# Fitting a minibinder to a head decoration protein

A glutamate juts from a loop of the head decoration protein from Enterobacterales, placing a negative charge beside hydrophobic strand residues. This mixed surface is the target of an 81-residue helical minibinder. All structures and outcomes here are computed by a prediction model, not measured in the lab.

Target sequence: MTTQIGQFIPVNLFAGEMYRSTKGVNLLAGQVYPVGSVIALNADKKGVLADSSGDTLTFYGVLSEEVDATEEDKVSIVYLTGEFNRRALVFGGADTADQYEEIARTQGIFFLDTEANWNE

Starting binder: DEELFKELKDFEEYLYDQMPYFEKGKAERSVLILAENQFRSLKEKVDEYKDGDKDIYDEVRIRLVLLRIRLEDMQFLFYNQ

Predicted starting complex, target first:
């Protein structure tokens, strides 16, 4: 149906009505980044999944689309602020939302629970 | 590609002109439906460009992402007015 252009505000990525500012990112080649990927910047200022197991990364934002960067770096758009459904977020390695919640909040990004059981 | 850039820019301007009506709760459903259909049409054209010049494709794809985000805001405002 053409009235749904990939956005389910109450049950998908968004968990609230807070204004969502955006900014560009250049995603590092090597994988597919699902929508809702939590992105951090590496030393070269390229976006990767937030992952605490390797090099130090700088928290950046929440990816607004699925991006296939398997073969090459890809430009995309992240949300810098907003209220997001924590169940829709994707992290690198074994990382979880709890590890990033405080730093995200200082930027204006809030990880919230929706009543996901009524849509599971 | 010159024609696709013009279509994207015209649609960007159209959504910009319509946004105040959505913010004031005065938007008509027909305007939203037309915007959704236009976005779908542009998406098909951008997707056909996938094998073209990489720099051009990246630019039109990013403009399409920004249009989708704007349209999602309009949908949200419309259904909450």
């Amino acid at each position: 149906m053409t009235t749904q252009i990939g956005q389910f505000i109450p049950v998908n990525l968004f968990a609230g009505e807070m204004y969502r500012s955006t900014k560009g990112v250049n995603l590092l080649a090597g994988q597919v980044y699902p929508v809702g990927s939590v992105i951090a910047l590496n030393a070269d200022k390229k976006g990767v999944l937030a992952d605490s197991s390797g090099d130090t990364l700088t928290f950046y934002g929440v990816l607004s689309e699925e991006v296939d960067a398997t073969e090459e770096d890809k430009v995309s758009i992240v949300y810098l602020t907003g209220e997001f459904n924590r169940r829709a977020l994707v992290f690198g390695g074994a990382d979880t939302a709890d590890q990033y919640e405080e730093i995200a909040r200082t930027q204006g990004i809030f990880f919230l629970d929706t009543e996901a059981n009524w849509n599971e | 590609d010159e024609e696709l850039f013009k279509e994207l820019k015209d649609f960007e301007e159209y959504l910009y002109d319509q946004m105040p009506y959505f913010e004031k709760g005065k938007a008509e459903r027909s305007v939203l439906i037309l915007a959704e259909n236009q976005f779908r049409s542009l998406k098909e054209k951008v997707d056909e460009y996938k094998d073209g010049d990489k720099d051009i494709y990246d630019e039109v794809r990013i403009r399409l992402v920004l249009l989708r985000i704007r349209l999602e805001d309009m949908q949200f405002l419309f259904y909450n007015q």

The binder initially lays helix 3 across the site. Its Arg61 forms a salt bridge with that glutamate, target Glu65, while its Ile62, Val65, Leu66 and Ile69 gather around target Ile77. Each step makes swaps in the reference, the best design so far, and is judged against it.

## V65Y + N80K

What happens when helix 3 takes V65Y and N80K? The design ranks far lower. Binder Val65 rests against target Glu65 and Ile77, whereas binder Asn80 only grazes target Glu17. The variant cannot be placed reliably; tyrosine may be too bulky for valine's space, though either swap could be responsible.

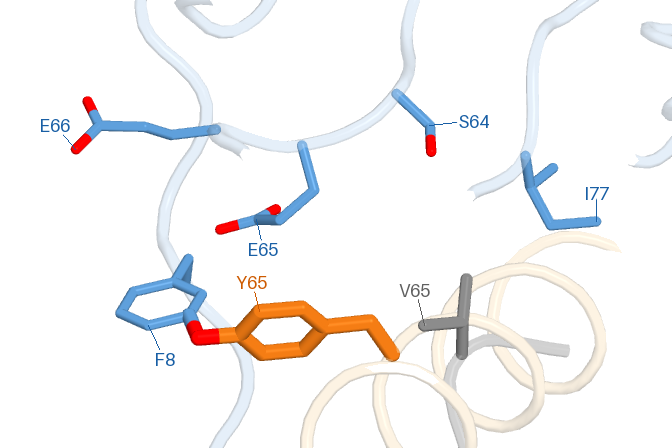
V65Y near target Glu65 and Ile77, with the old side chain gray, the new one orange and target residues blue. Here and below, any dashes link polar atoms that lie close in one sampled model; the discussion ignores those that don't recur across predictions.

## L66M + Q75Y + F76H

How do L66M, Q75Y and F76H fare on the same helix? Predicted affinity is about unchanged, and the reference stays. Met66 keeps leucine's contact with target Ile77, Tyr75 spreads over target Ile5, Phe8 and Ile9, and position 76 trades target Glu17 for Trp118. Touching more of the target need not raise the rank.

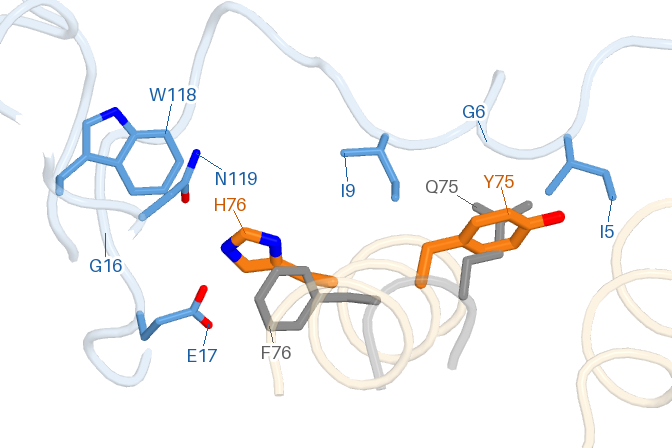
F76H and Q75Y with target Ile5, Ile9, Glu17 and Trp118.

## I69M

Does the hydrophobic exchange I69M matter? It is expected to hurt. Binder Ile69 lies on target strand residues Ile77 and Tyr79, and with methionine the binder's placement becomes uncertain. A branched, less flexible side chain probably fits this surface better.

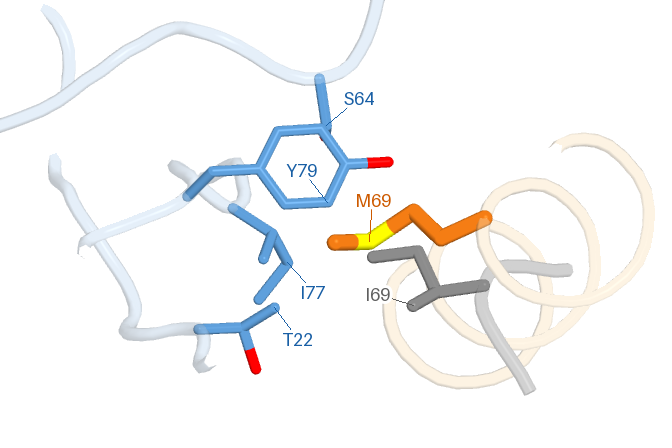
I69M beside target Thr22, Ile77 and Tyr79.

## E36T + R61N + E72T

What follows from E36T in helix 2, with R61N and E72T in helix 3? The modelled interface deteriorates, leaving no dependable pose. Neither binder glutamate makes much contact at this stage, but Arg61 pairs with target Glu65 and hydrogen-bonds to the backbone of target Val75. Asparagine lacks that charge and reach, a plausible but unisolated cause.

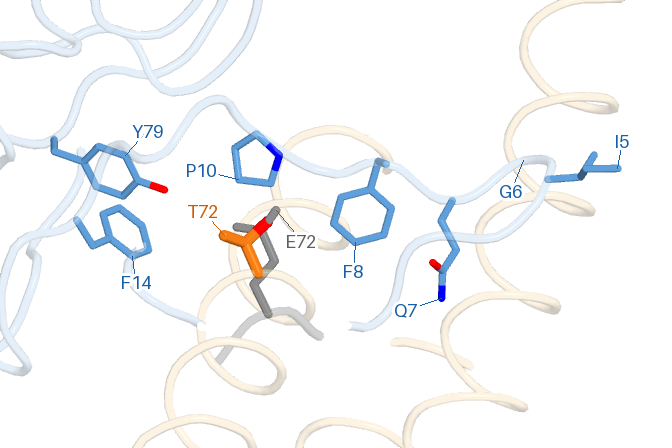
E72T near target Gly6, Phe14 and Tyr79.

## K54I + R61L

Suppose K54I and R61L make helix 3 more hydrophobic: what then? Predicted affinity is far lower. Binder Lys54 and Arg61 form salt bridges with target Glu72 and Glu65, respectively. The variant has no trustworthy placement, perhaps because hydrocarbon side chains offer those acids no partner.

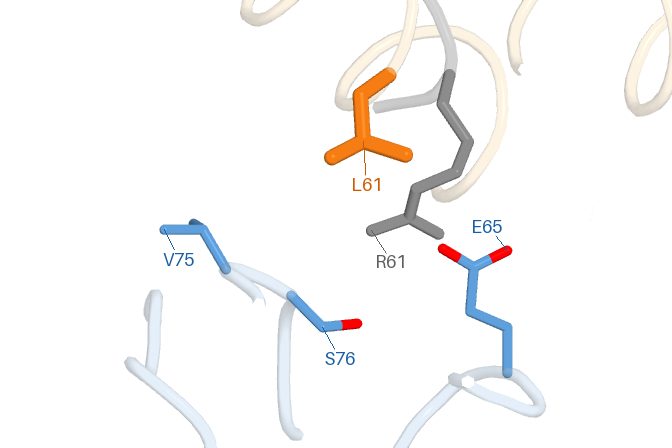
R61L beside target Glu65, Val75 and Ser76.

## R61Y + I62N + E72T

Where do R61Y, I62N and E72T leave the design? It is far inferior by the score, with its pose unresolved. Arg61's charge disappears again, and polar asparagine replaces the isoleucine covering target Val75, Ser76 and Ile77. Either loss could contribute.

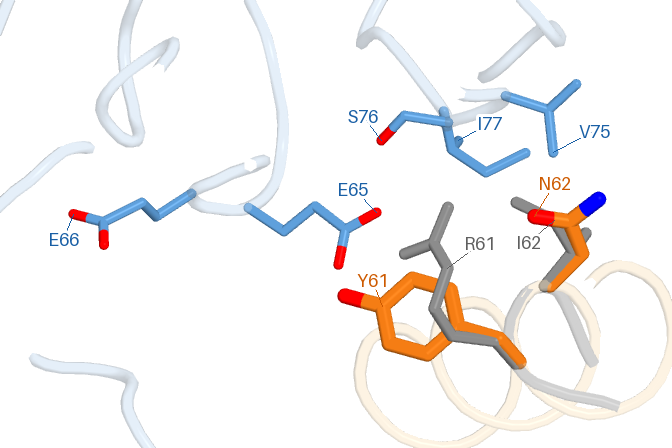
R61Y and I62N, laid onto the earlier design's pose, near target Glu65, Val75 and Ile77.

## Y79R

What does Y79R do near the end of helix 3? The modelled interface improves greatly, and this becomes the reference. Binder Tyr79 has no consistent partner, but arginine reaches target Glu17 and forms a salt bridge. Its length and positive charge appear well suited to this acidic loop residue.

Elsewhere, binder Lys50 and Lys54 gain salt bridges to target Glu66 and Glu71, and binder Arg68 hydrogen-bonds to target Tyr79. Binder Phe76 leaves target Glu17.

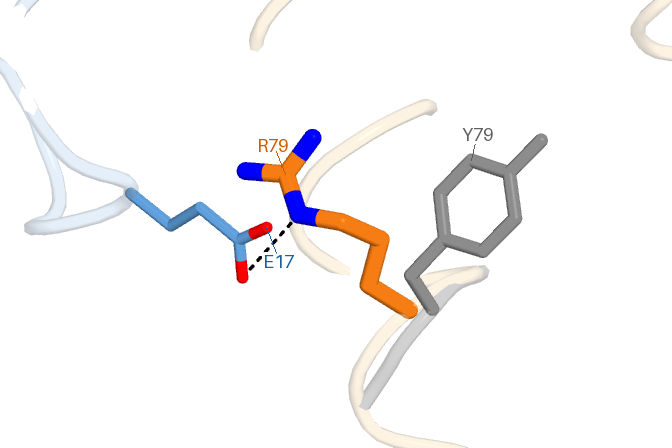
Y79R beside target Glu17, with the old binder laid onto the new pose.

## I62H + R68M + F76E

How does helix 3 respond to I62H, R68M and F76E? The design ranks far lower and cannot be positioned with confidence. In the reference, Arg68 lies against target Phe8 and Ile9 and hydrogen-bonds to target Tyr79 and the Ser64 backbone, bonds methionine cannot reproduce. The other swaps put polar groups where the binder meets target Ile77 and Tyr19, so the cost may be shared.

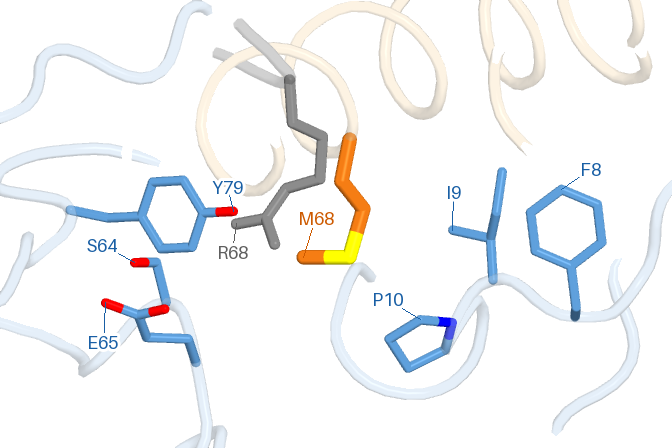
R68M among target Phe8, Ile9, Ser64 and Tyr79.

## K50R + I62V + I69F

Each of K50R, I62V and I69F keeps its charged or hydrophobic character, so what results? Predicted affinity is lower. Arg50, in helix 2, preserves the salt bridge to target Glu66. Val62 only brushes the strand that isoleucine rests on, while Phe69 adds target Ser64 and Tyr79 to existing contacts with Thr22 and Ile77. These contacts do not clearly explain the decline.

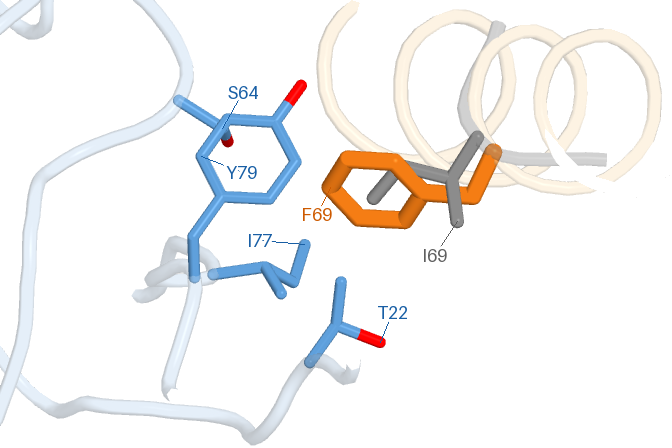
I69F against target Thr22, Ser64, Ile77 and Tyr79.

## V65T + F76M

What comes of pairing V65T with F76M in helix 3? The pair is superior by the score and joins the reference. Threonine is about valine's size but carries a hydroxyl, which hydrogen-bonds to target Glu65 while the side chain also meets target Ile77. That dual character seems apt where charged and hydrophobic surfaces adjoin.

Position 76 moves from target Tyr19 to Glu17 and may contribute too. The gain comes although binder Lys50 loses its salt bridge.

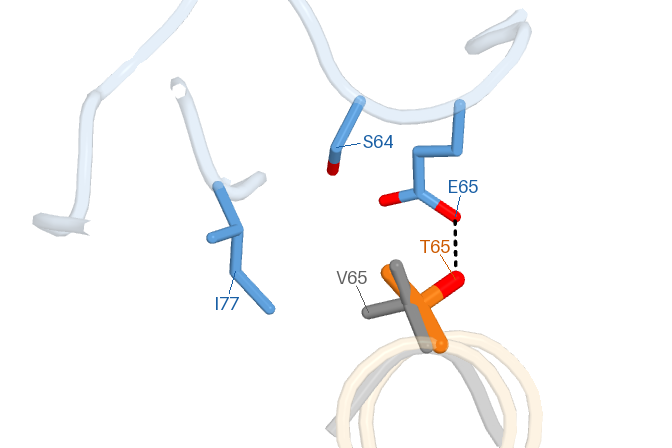
V65T beside target Ser64, Glu65 and Ile77.

## I62V + N80H

Do I62V and N80H move the ranking? It holds about level, so neither is kept here. Position 62 shifts from target Val75 to Ile77, and His80 retains asparagine's hydrogen bond to target Glu17. These look like roughly even trades.

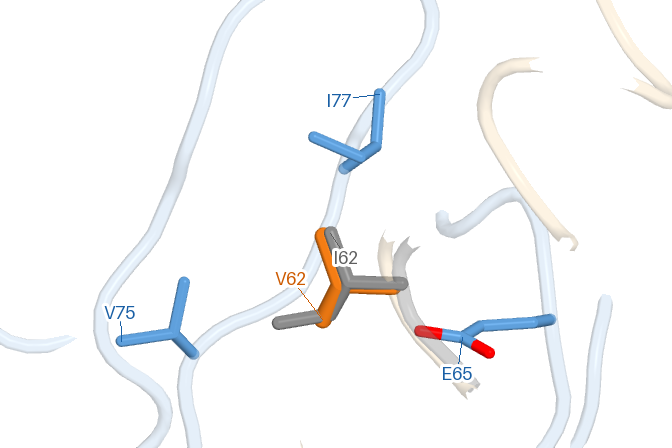
I62V near target Glu65, Val75 and Ile77.

## R68V + M76V

What is the effect of the valine swaps R68V and M76V? The modelled interface deteriorates. Val76 still touches target Glu17. Val68 keeps target Phe8 but gives up Ile9 and the hydrogen bonds to target Ser64 and Tyr79, making position 68 the likelier cause.

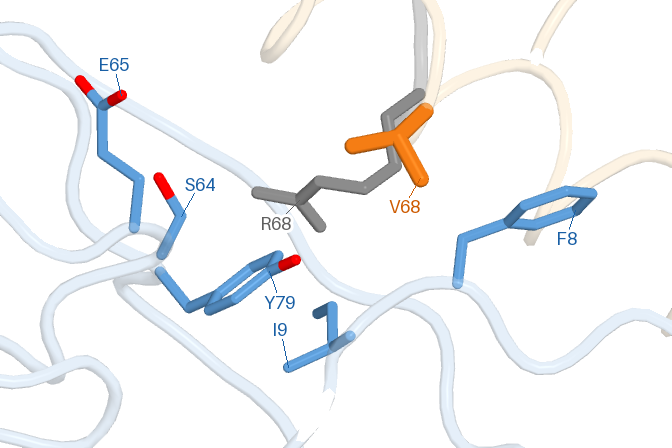
R68V with target Phe8, Ile9, Ser64 and Tyr79.

## F39L + I62V + L64Y

How does F39L in helix 2 combine with I62V and L64Y in helix 3? Predicted affinity is higher, and all three swaps enter the reference. Leu39 sits on target Phe8 as phenylalanine did, Tyr64 newly skims that ring, and Val62 loosens contact with target Val75. Binder Ile69 also regains target Ile77. These subtle changes single out no swap as the cause.

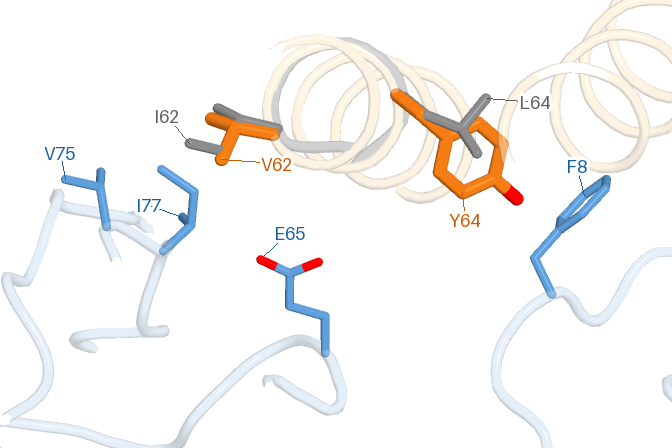
I62V and L64Y near target Phe8, Val75 and Ile77.

## N80H

What does N80H do alone? The score is essentially steady, and the reference keeps asparagine. Both side chains hydrogen-bond to target Glu17, and the ring's extra contact with that residue seems to add little.

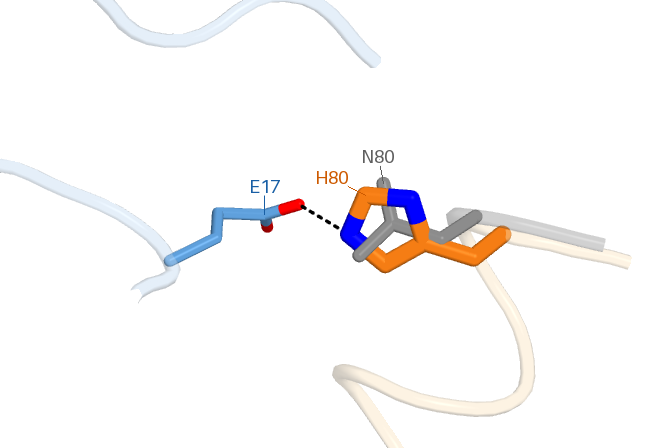
N80H beside target Glu17.

## E36Q + Y64L + R68K

Which way do E36Q, Y64L and R68K take the design? Together they are expected to hurt. Lys68 maintains the hydrogen bond to the target's Ser64 backbone, but all three positions lose touch with target Phe8, and position 68 also leaves target Ile9. Covering this hydrophobic loop may matter beyond keeping a positive charge.

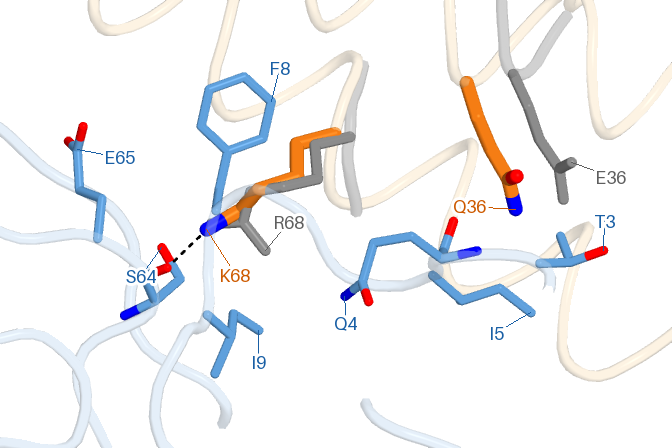
R68K and E36Q near target Phe8, Ile9 and Ser64.

## K54Y + T65V

What if K54Y accompanies T65V, a return to valine? The design ranks lower. Position 54 makes only glancing contacts before and after. Val65 still meets target Glu65 and Ile77 but loses the hydrogen bond, which supports a role for threonine's hydroxyl without isolating it.

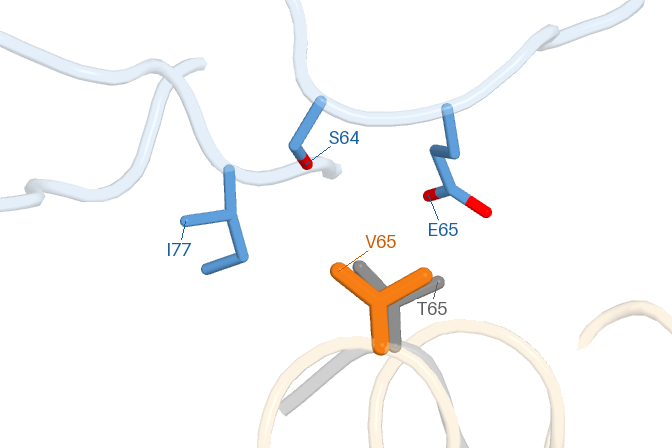
T65V beside target Ser64, Glu65 and Ile77.

## R61Y + T65A + M76Y

How do R61Y, T65A and M76Y compare with the reference? They are far inferior by the score. Tyr61 and Tyr76 hydrogen-bond to target Glu65 and Glu17, but Arg61's salt bridge and backbone bond are gone. Ala65 loses target Glu65 and scarcely reaches Ile77. The binder shifts, and its Asp58 parts from target Lys74. The new neutral bonds apparently cannot offset these losses.

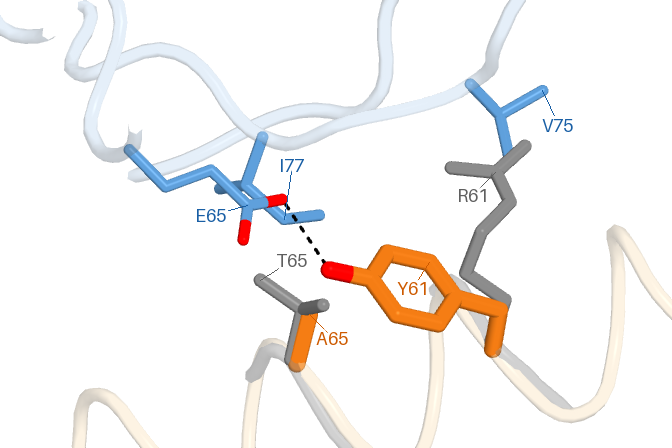
R61Y and T65A near target Glu65, Val75 and Ile77, with the old binder laid onto the new pose.

## E36Q + T65I + E72Q

What happens with E36Q, T65I and E72Q? Predicted affinity is far lower. Gln72 preserves contacts with target Phe14 and Tyr79, but Gln36 leaves target Phe8, and Ile65 cannot hydrogen-bond to target Glu65. Binder Arg61 now sits near the like charge of target Lys74, and binder Arg79 loses its salt bridge. A larger, nonpolar residue at 65 may unsettle its neighbours, though removing two negative charges could also matter.

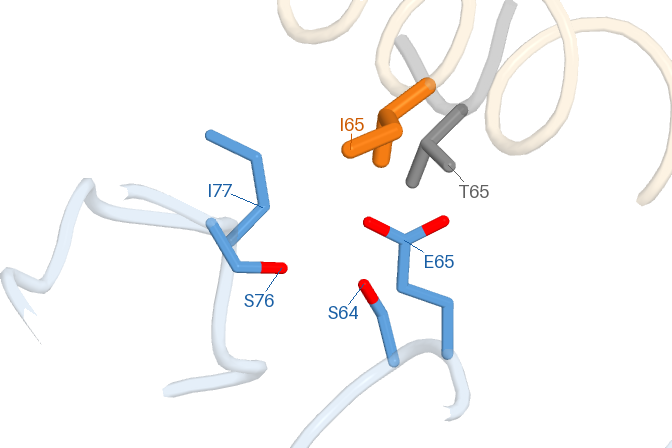
T65I among target Ser64, Glu65, Ser76 and Ile77.

## The resulting design

The best design is the reference reached with F39L + I62V + L64Y, which also carries V65T, F76M and Y79R. It ranks far higher than the start, and its interface is predicted with confidence.

Final binder: DEELFKELKDFEEYLYDQMPYFEKGKAERSVLILAENQLRSLKEKVDEYKDGDKDIYDEVRVRYTLLRIRLEDMQMLFRNQ

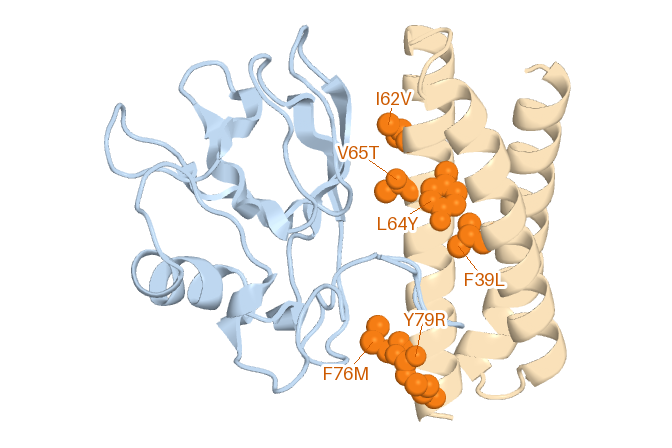
The final complex, with the target pale blue, the binder pale orange and side chains that differ from the start as orange spheres.

## What this target wants

The predictions favor a helix with long, positive side chains facing the target's acidic loops: binder Arg61 at target Glu65, and binder Arg79 at target Glu17. Arg79 has the clearest support, since it is introduced alone. Between them, binder Arg68 both bonds to the target's Ser64 backbone and covers target Phe8 and Ile9, with binder Glu36, Leu39 and Leu71 also surrounding that phenylalanine.

Over target Ile77, the models prefer hydrophobic side chains at binder positions 66 and 69, with isoleucine favored at 69, and a small, hydroxyl-bearing threonine at 65. Binder position 62 accepts isoleucine or valine, and 80 accepts asparagine or histidine.

The predictions argue against replacing binder Arg61 or Arg68, enlarging position 65 or removing its hydroxyl, making 62 polar, and putting methionine at 69. Except for the last, these cautions rest on combined swaps, so each position's share remains an inference.